# Binder edits against hemolysin

The target is hemolysin from Hyphomicrobiales.

Target sequence: MSDFSTRSASEATKEQDGSSSEEGSSPQRSSAAHKPQSSFWARAARILKPAGGNLREDIADALMSDRAAEEAFSAEERAMLHNILRFREVRVEDVMVPRSDIHAVDVETSIGELMTLFQQTGHSRMPVYCDTLDDPRGMVHIRDLLSYITLKALNGNGLDLACVDLGVTLEEAGIIRSILFVPPSMQASDLLARMQAARTQMALVIDEYGGTDGLVSHEDIVEMVVGDIEDEHDKEEALVTRVSQDVYLADARIELEEIAEVIGPDFDISAEIDEVDTLGGLLSTAIGRVPQRGEVVQAVAGFELHILDADPRRVKKVRITRMAPIAKRLQEGADLQTVGSGQGK

Starting minibinder: MTKESKFFAQLIMLAIQILLAPKVGITSDSVDGYKDDDGDYIVEFTFTDMETGEIVIERYVVDEEDFDQIYAIVKLVYDVFNGNLDDDN

Computed backbone of the complex, before any changes:
Amino acid sequence: MSDFSTRSASEATKEQDGSSSEEGSSPQRSSAAHKPQSSFWARAARILKPAGGNLREDIADALMSDRAAEEAFSAEERAMLHNILRFREVRVEDVMVPRSDIHAVDVETSIGELMTLFQQTGHSRMPVYCDTLDDPRGMVHIRDLLSYITLKALNGNGLDLACVDLGVTLEEAGIIRSILFVPPSMQASDLLARMQAARTQMALVIDEYGGTDGLVSHEDIVEMVVGDIEDEHDKEEALVTRVSQDVYLADARIELEEIAEVIGPDFDISAEIDEVDTLGGLLSTAIGRVPQRGEVVQAVAGFELHILDADPRRVKKVRITRMAPIAKRLQEGADLQTVGSGQGK
Amino acid sequence: MTKESKFFAQLIMLAIQILLAPKVGITSDSVDGYKDDDGDYIVEFTFTDMETGEIVIERYVVDEEDFDQIYAIVKLVYDVFNGNLDDDN
Repeated sequence: MSDFSTRSASEATKEQDGSSSEEGSSPQRSSAAHKPQSSFWARAARILKPAGGNLREDIADALMSDRAAEEAFSAEERAMLHNILRFREVRVEDVMVPRSDIHAVDVETSIGELMTLFQQTGHSRMPVYCDTLDDPRGMVHIRDLLSYITLKALNGNGLDLACVDLGVTLEEAGIIRSILFVPPSMQASDLLARMQAARTQMALVIDEYGGTDGLVSHEDIVEMVVGDIEDEHDKEEALVTRVSQDVYLADARIELEEIAEVIGPDFDISAEIDEVDTLGGLLSTAIGRVPQRGEVVQAVAGFELHILDADPRRVKKVRITRMAPIAKRLQEGADLQTVGSGQGK
Repeated sequence: MTKESKFFAQLIMLAIQILLAPKVGITSDSVDGYKDDDGDYIVEFTFTDMETGEIVIERYVVDEEDFDQIYAIVKLVYDVFNGNLDDDN
């Protein structure tokens, strides 16, 4: 029940050498194979221990301009390191969703209404309030709603949803979790630490008068670390990834000619290439609207295009699956057919 | 050394190990943060050497006042880099 790793053993890693505290790259000191390139680590350490002055800015500049760092790290990795260095200067108010944009629910909301709200908004979590968001009571998670419904639907013969009273309120169901309250001036890194310690992924931003100014999720903090990486590489080739021989993941912004080149000539866009420029345009044109997350569109004969991510304005991410050969396309007159299949989440 | 300089030095030295591991032929198996029996605040990496299969454990002492922030950021970097982000965590 205690872990087997002991600090006593780590203290004994000094093999019988007389000089201690030398760099760990010395072969005479290491008992096991040394993993990192010691000159690189030594260089990084010297950069991080400046003689004085503006260390944080100097470290950020050194990591982004250092030739050794450029050789050791990809542009994505360097951008992530740069974002990490900025992390402490970012305040909660800089990344929060402002109050006017918050989706929240009243404690008197029924679990049936909550199911609909989760389905309509696509959120996994929402703040819970009493009367106004200035009286917050916590948050609710779709997983807790599902667990509550499942537990109440169980009987001796399996799940019976008719057993669930959908008129029960959030408060009565007891599915409201605690939420963090933080000032707008808090550092984002402090909030991240608080979220990890409290095992919660949502915080309300409270002004000096006790009113709610905004909302910050763990996802918003993650975006600070990874958000700029795509901008540095957005035109490269990251817009499509082959997952397997017949499956591709694509950003809907990819040009039709480019996606067809990657997939191959059986991905026939010849009828559409003069009318639309992108995969997202193809999908929206094929069904006459922006498809929702979870829809499957057969805009190209022989392929299923599954909408993995979308908002009301555009499709964002698509999974493309090559189906059986052209013979299967004829089984139902594989004409384009759009339906709301898969909506139910 | 200023408090801010020390914070960044600790943070960068830890974060770089996550990014360098695959480049030097080791896998980054886990990262843990804890207070040891001596009262020191530890960030611990577990690596596996891809050539030999040897497990290597690296422990770093972090200043008490900075530990929560540093471990939180390092854990986030680890999870992002290894694709471990989950809505439920």

All structures and binding effects described here are computed predictions, not measurements.

## The first helix and the target's aromatic residues

Round 1. Binder Leu20, in the first helix, rests against target Phe40 and Phe73. Is Leu20Met predicted to benefit binding?

Result: No, it is predicted to be detrimental, so the starting design remains the incumbent, the best so far. The variant cannot be placed reliably on the target, so its contacts offer no explanation. Branched leucine may fit these rings better than flexible methionine.

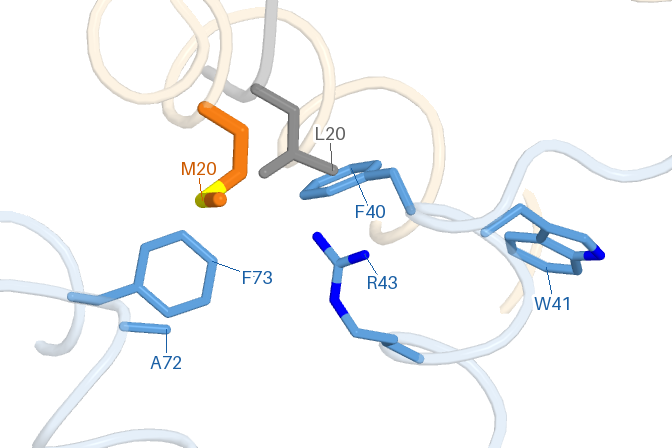
Leu20Met, with the old side chain gray, the new one orange, and target residues including Phe40 and Phe73 blue. Each close-up shows one of several predicted models, with close polar atoms joined by dashes; the discussion ignores those that don't recur across predictions.

Round 2. Binder Gln17, a turn earlier, lies against target Trp41. In what direction, if any, does Gln17Thr move predicted binding?

Result: It stays about level, and the incumbent stands. Threonine meets target Phe40 instead. As the binder shifts, its Val24 reaches target Ala44, while its Glu58 and Gln69 hydrogen-bond to target Trp41 and Ser189, respectively. Added contacts need not bring a net gain.

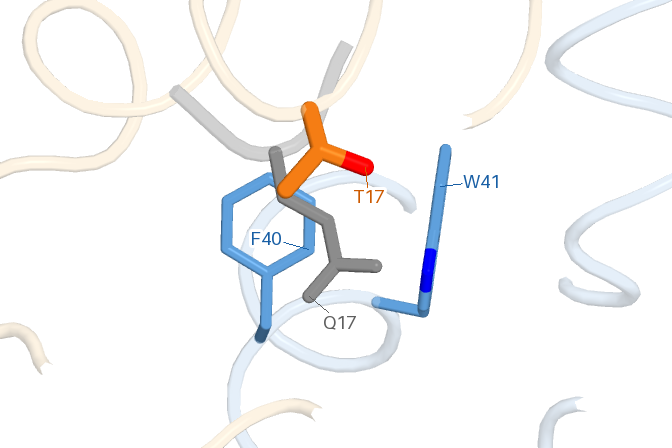
Gln17Thr beside target Phe40 and Trp41.

Round 3. Binder Met13, in the same helix, only grazes target Trp41. How does modelled binding shift, if at all, with Met13Leu?

Result: It does not shift appreciably, and methionine stays. Leucine also just brushes the ring, so the swap probably changes little at the interface.

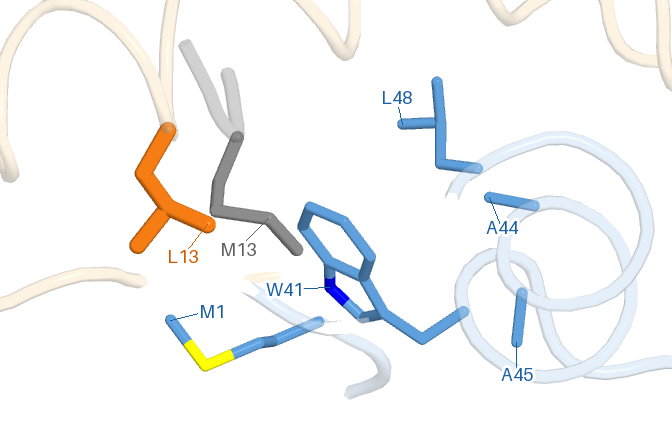
Met13Leu with target residues including Trp41, Ala44 and Leu48.

## The binder's tail

Round 4. Binder Leu85, in the closing loop, sits against target Val222. Is the Leu85Met variant expected to bind more tightly than the incumbent?

Result: No, predicted binding is essentially unchanged, and the edit is dropped. The pose moves, leaving methionine skimming target His218 and Val222, which suggests that close packing here matters little.

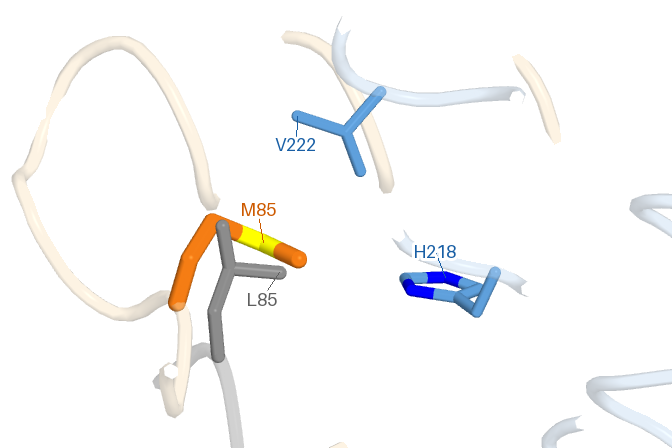
Leu85Met near target His218 and Val222.

Round 5. Binder Asp88, in the same loop, forms a salt bridge with target Arg143. Is Asp88Val predicted to improve on the incumbent?

Result: No, the two are roughly equal, and aspartate stays. In an altered pose, valine leans on target His218 and makes a backbone hydrogen bond to target Arg125. These may compensate for the lost charge pair.

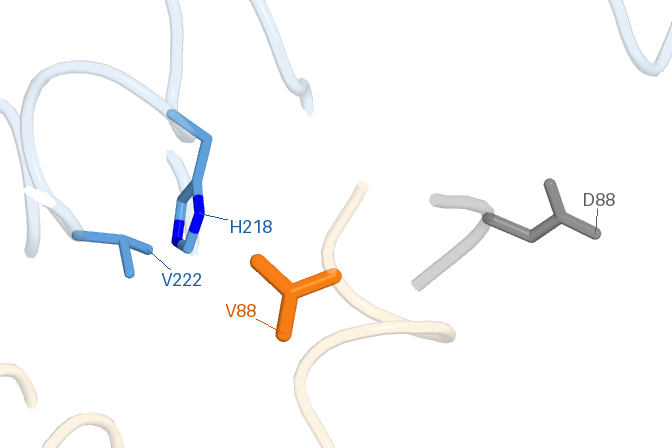
Asp88Val near target His218 and Val222, with the old binder laid onto the new pose.

## The first helix beside target Arg88

Round 6. Binder Phe7, early in the first helix, lies against target Arg88. Does Phe7Tyr give better predicted affinity than the incumbent has?

Result: Yes, predicted affinity is better, and this variant becomes the incumbent. Tyrosine keeps the contact, and the binder resettles so that its Asp66 forms a salt bridge with the same arginine. A ring bearing a hydroxyl may suit this charged neighborhood, though the gain could come through the new bridge.

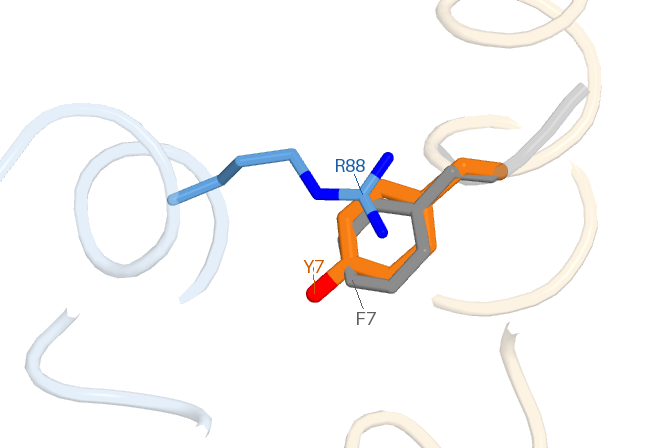
Phe7Tyr beside target Arg88, with the old binder overlaid on the new pose.

## The strands facing target Phe40

Round 7. Binder Ile26, in the first strand, touches Phe40 and Arg43 on a target helix. Can Ile26Phe be expected to benefit binding?

Result: Yes, it is predicted to be beneficial, and it joins Phe7Tyr in the incumbent. Phenylalanine keeps both contacts and extends to target Ser39. The pose adjusts: binder Glu54 gains a hydrogen bond to that serine, while binder Leu20 leaves target Phe40. The broad ring plausibly covers this helix more fully.

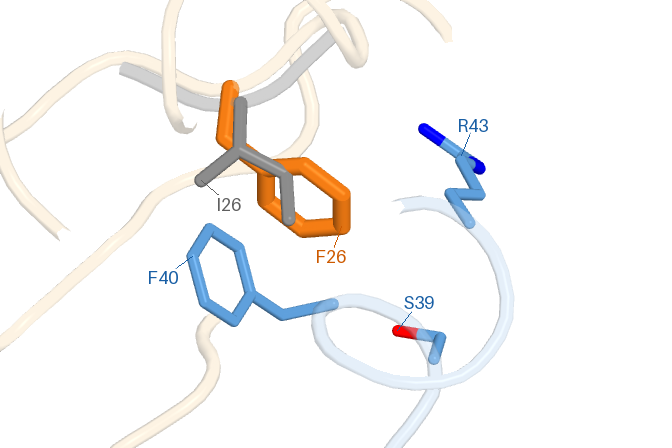
Ile26Phe with target Ser39, Phe40 and Arg43, the old binder superimposed on the new pose.

Round 8. Binder Phe47, in the second strand, also presses against target Phe40. Which way, if any, does Phe47Val move predicted binding?

Result: Downward, so phenylalanine stays. The binder shifts, and valine hardly reaches target Phe40. It is probably too short to replace the contact between two aromatic rings.

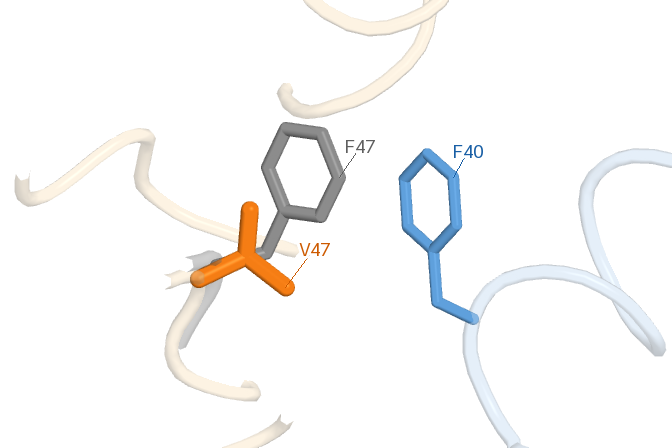
Phe47Val opposite target Phe40.

## The hydrophobic face and the margins

Round 9. Binder Ile12, in the first helix, nestles among target Leu63, Leu81 and Leu85. How, if at all, does Ile12Leu shift computed binding?

Result: It shows no real shift, and the incumbent holds. In a changed pose, leucine keeps target Leu63 and Leu81 but trades Leu85 for Ala60 and Met64. One set of hydrophobic contacts seems about as good as the other.

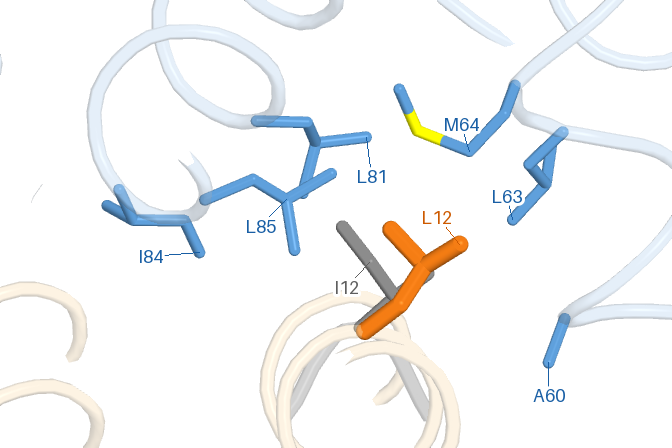
Ile12Leu among target Ala60, Leu63, Met64, Leu81, Ile84 and Leu85.

Round 10. Binder Met1, in the opening loop, has no lasting contact with the target. Is the Met1Gln variant predicted to bind more tightly than the incumbent?

Result: No, modelled binding is essentially unchanged, and the edit is set aside. Although the pose moves, glutamine finds no steady partner either, which likely explains the indifference.

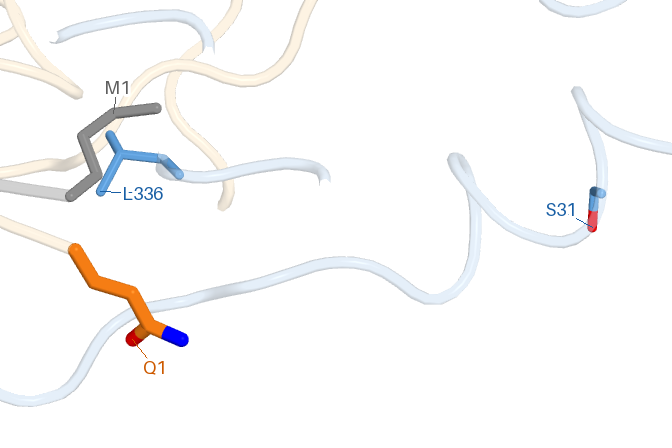
Met1Gln shown with target Ser31 and Leu336.

Round 11. Binder Val61, in the third strand, touches target Gln28. Is Val61Glu a predicted improvement on the incumbent?

Result: No, it is roughly equal, so valine remains. Glutamate has no consistent target contact, and in the shifted pose binder Gln69 loses a hydrogen bond to target Ser189. Neither lost interaction appears essential.

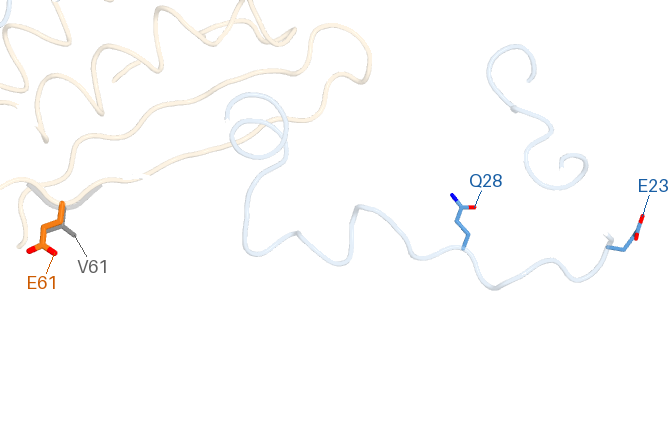
Val61Glu shown with target Glu23 and Gln28.

## Along the first helix

Round 12. Binder Ala9 lightly brushes target Ala60. Does Ala9Val give better computed affinity than the incumbent has?

Result: No, computed affinity is about equal, and alanine stays. Valine settles against target Ala60, and the binder moves so that its Met13 meets target Ile59. There seems to be room for extra bulk but little reward for it.

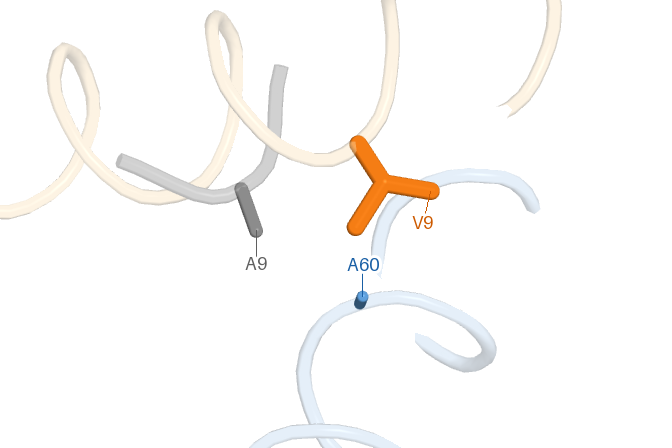
Ala9Val beside target Ala60.

Round 13. In the incumbent, binder Gln17 touches both Phe40 and Trp41 of the target. Can Gln17Pro be regarded as beneficial for predicted binding?

Result: No, it is predicted to be detrimental and is discarded. Proline keeps both contacts, but the pose changes. Binder Met13 trades target Trp41 for Ala60, and binder Val24 gains target Ala44. Binder Ile16 loses target Leu81, and binder Gln69 loses its hydrogen bond to target Ser189. Since threonine is tolerated here in round 2, the likely cause is proline's backbone, which cannot donate a helical hydrogen bond.

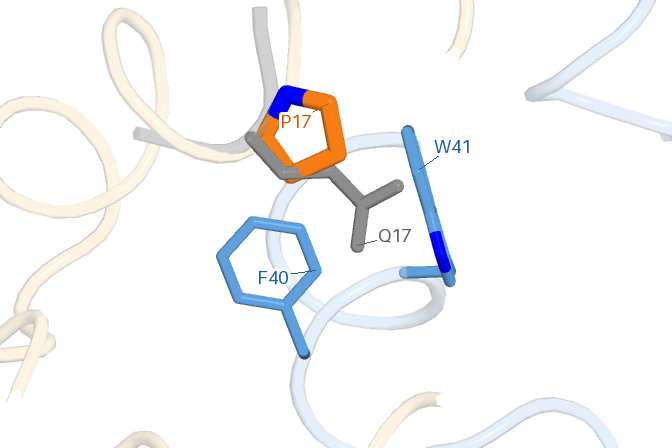
Gln17Pro next to target Phe40 and Trp41.

Round 14. Binder Phe8 rests on target Leu85. In what direction, if any, does Phe8Gln move modelled binding?

Result: Upward, and the edit is carried forward. Glutamine still lies against target Leu85. As the binder repositions, its Glu4 forms a salt bridge with target Arg88 and its Met13 reaches target Ile59. The latter contact also appears in round 12 without benefit, so the slimmer, polar side chain may help chiefly by allowing the charge pair.

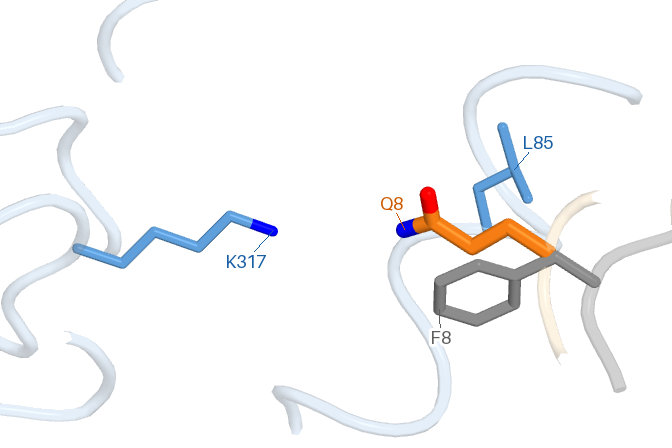
Phe8Gln with target Leu85 and Lys317.

## The whole interface

The best design overall is Phe7Tyr/Phe8Gln/Ile26Phe. It is predicted to be far better than the start, and its interface is modelled with confidence.

Final sequence: MTKESKYQAQLIMLAIQILLAPKVGFTSDSVDGYKDDDGDYIVEFTFTDMETGEIVIERYVVDEEDFDQIYAIVKLVYDVFNGNLDDDN

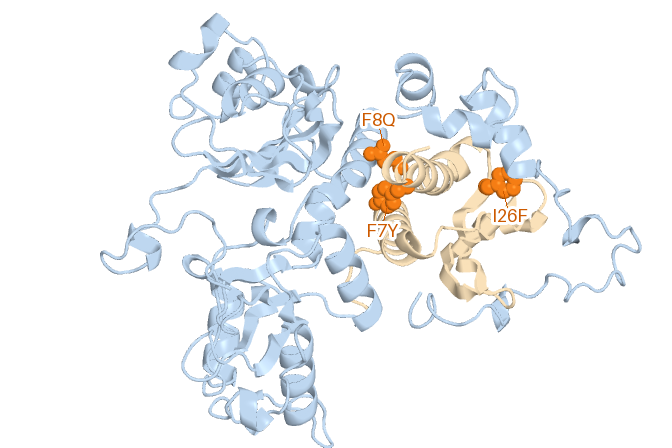
The final complex, with the target pale blue, the binder pale orange and the Phe7Tyr/Phe8Gln/Ile26Phe side chains as orange spheres.

The predictions favor two helices with hydrophobic faces. Binder Leu11, Ile12, Ile16, Leu19 and Leu20 cover the patch around target Phe73, Leu81, Ile84 and Leu85. Binder Ile73, Leu76 and Val80, untested here, extend the contact to target Phe87, Leu192 and Val226. On the binder's strands, phenylalanine is preferred at positions 26 and 47, both facing target Phe40.

Near target Arg88, the predictions favor a more polar binder surface: tyrosine at 7, glutamine at 8, and acidic partners at 4 and 66. They argue against proline at binder position 17, methionine at 20 and shrinking 47 to valine, while the edits tried in the terminal loops make little predicted difference.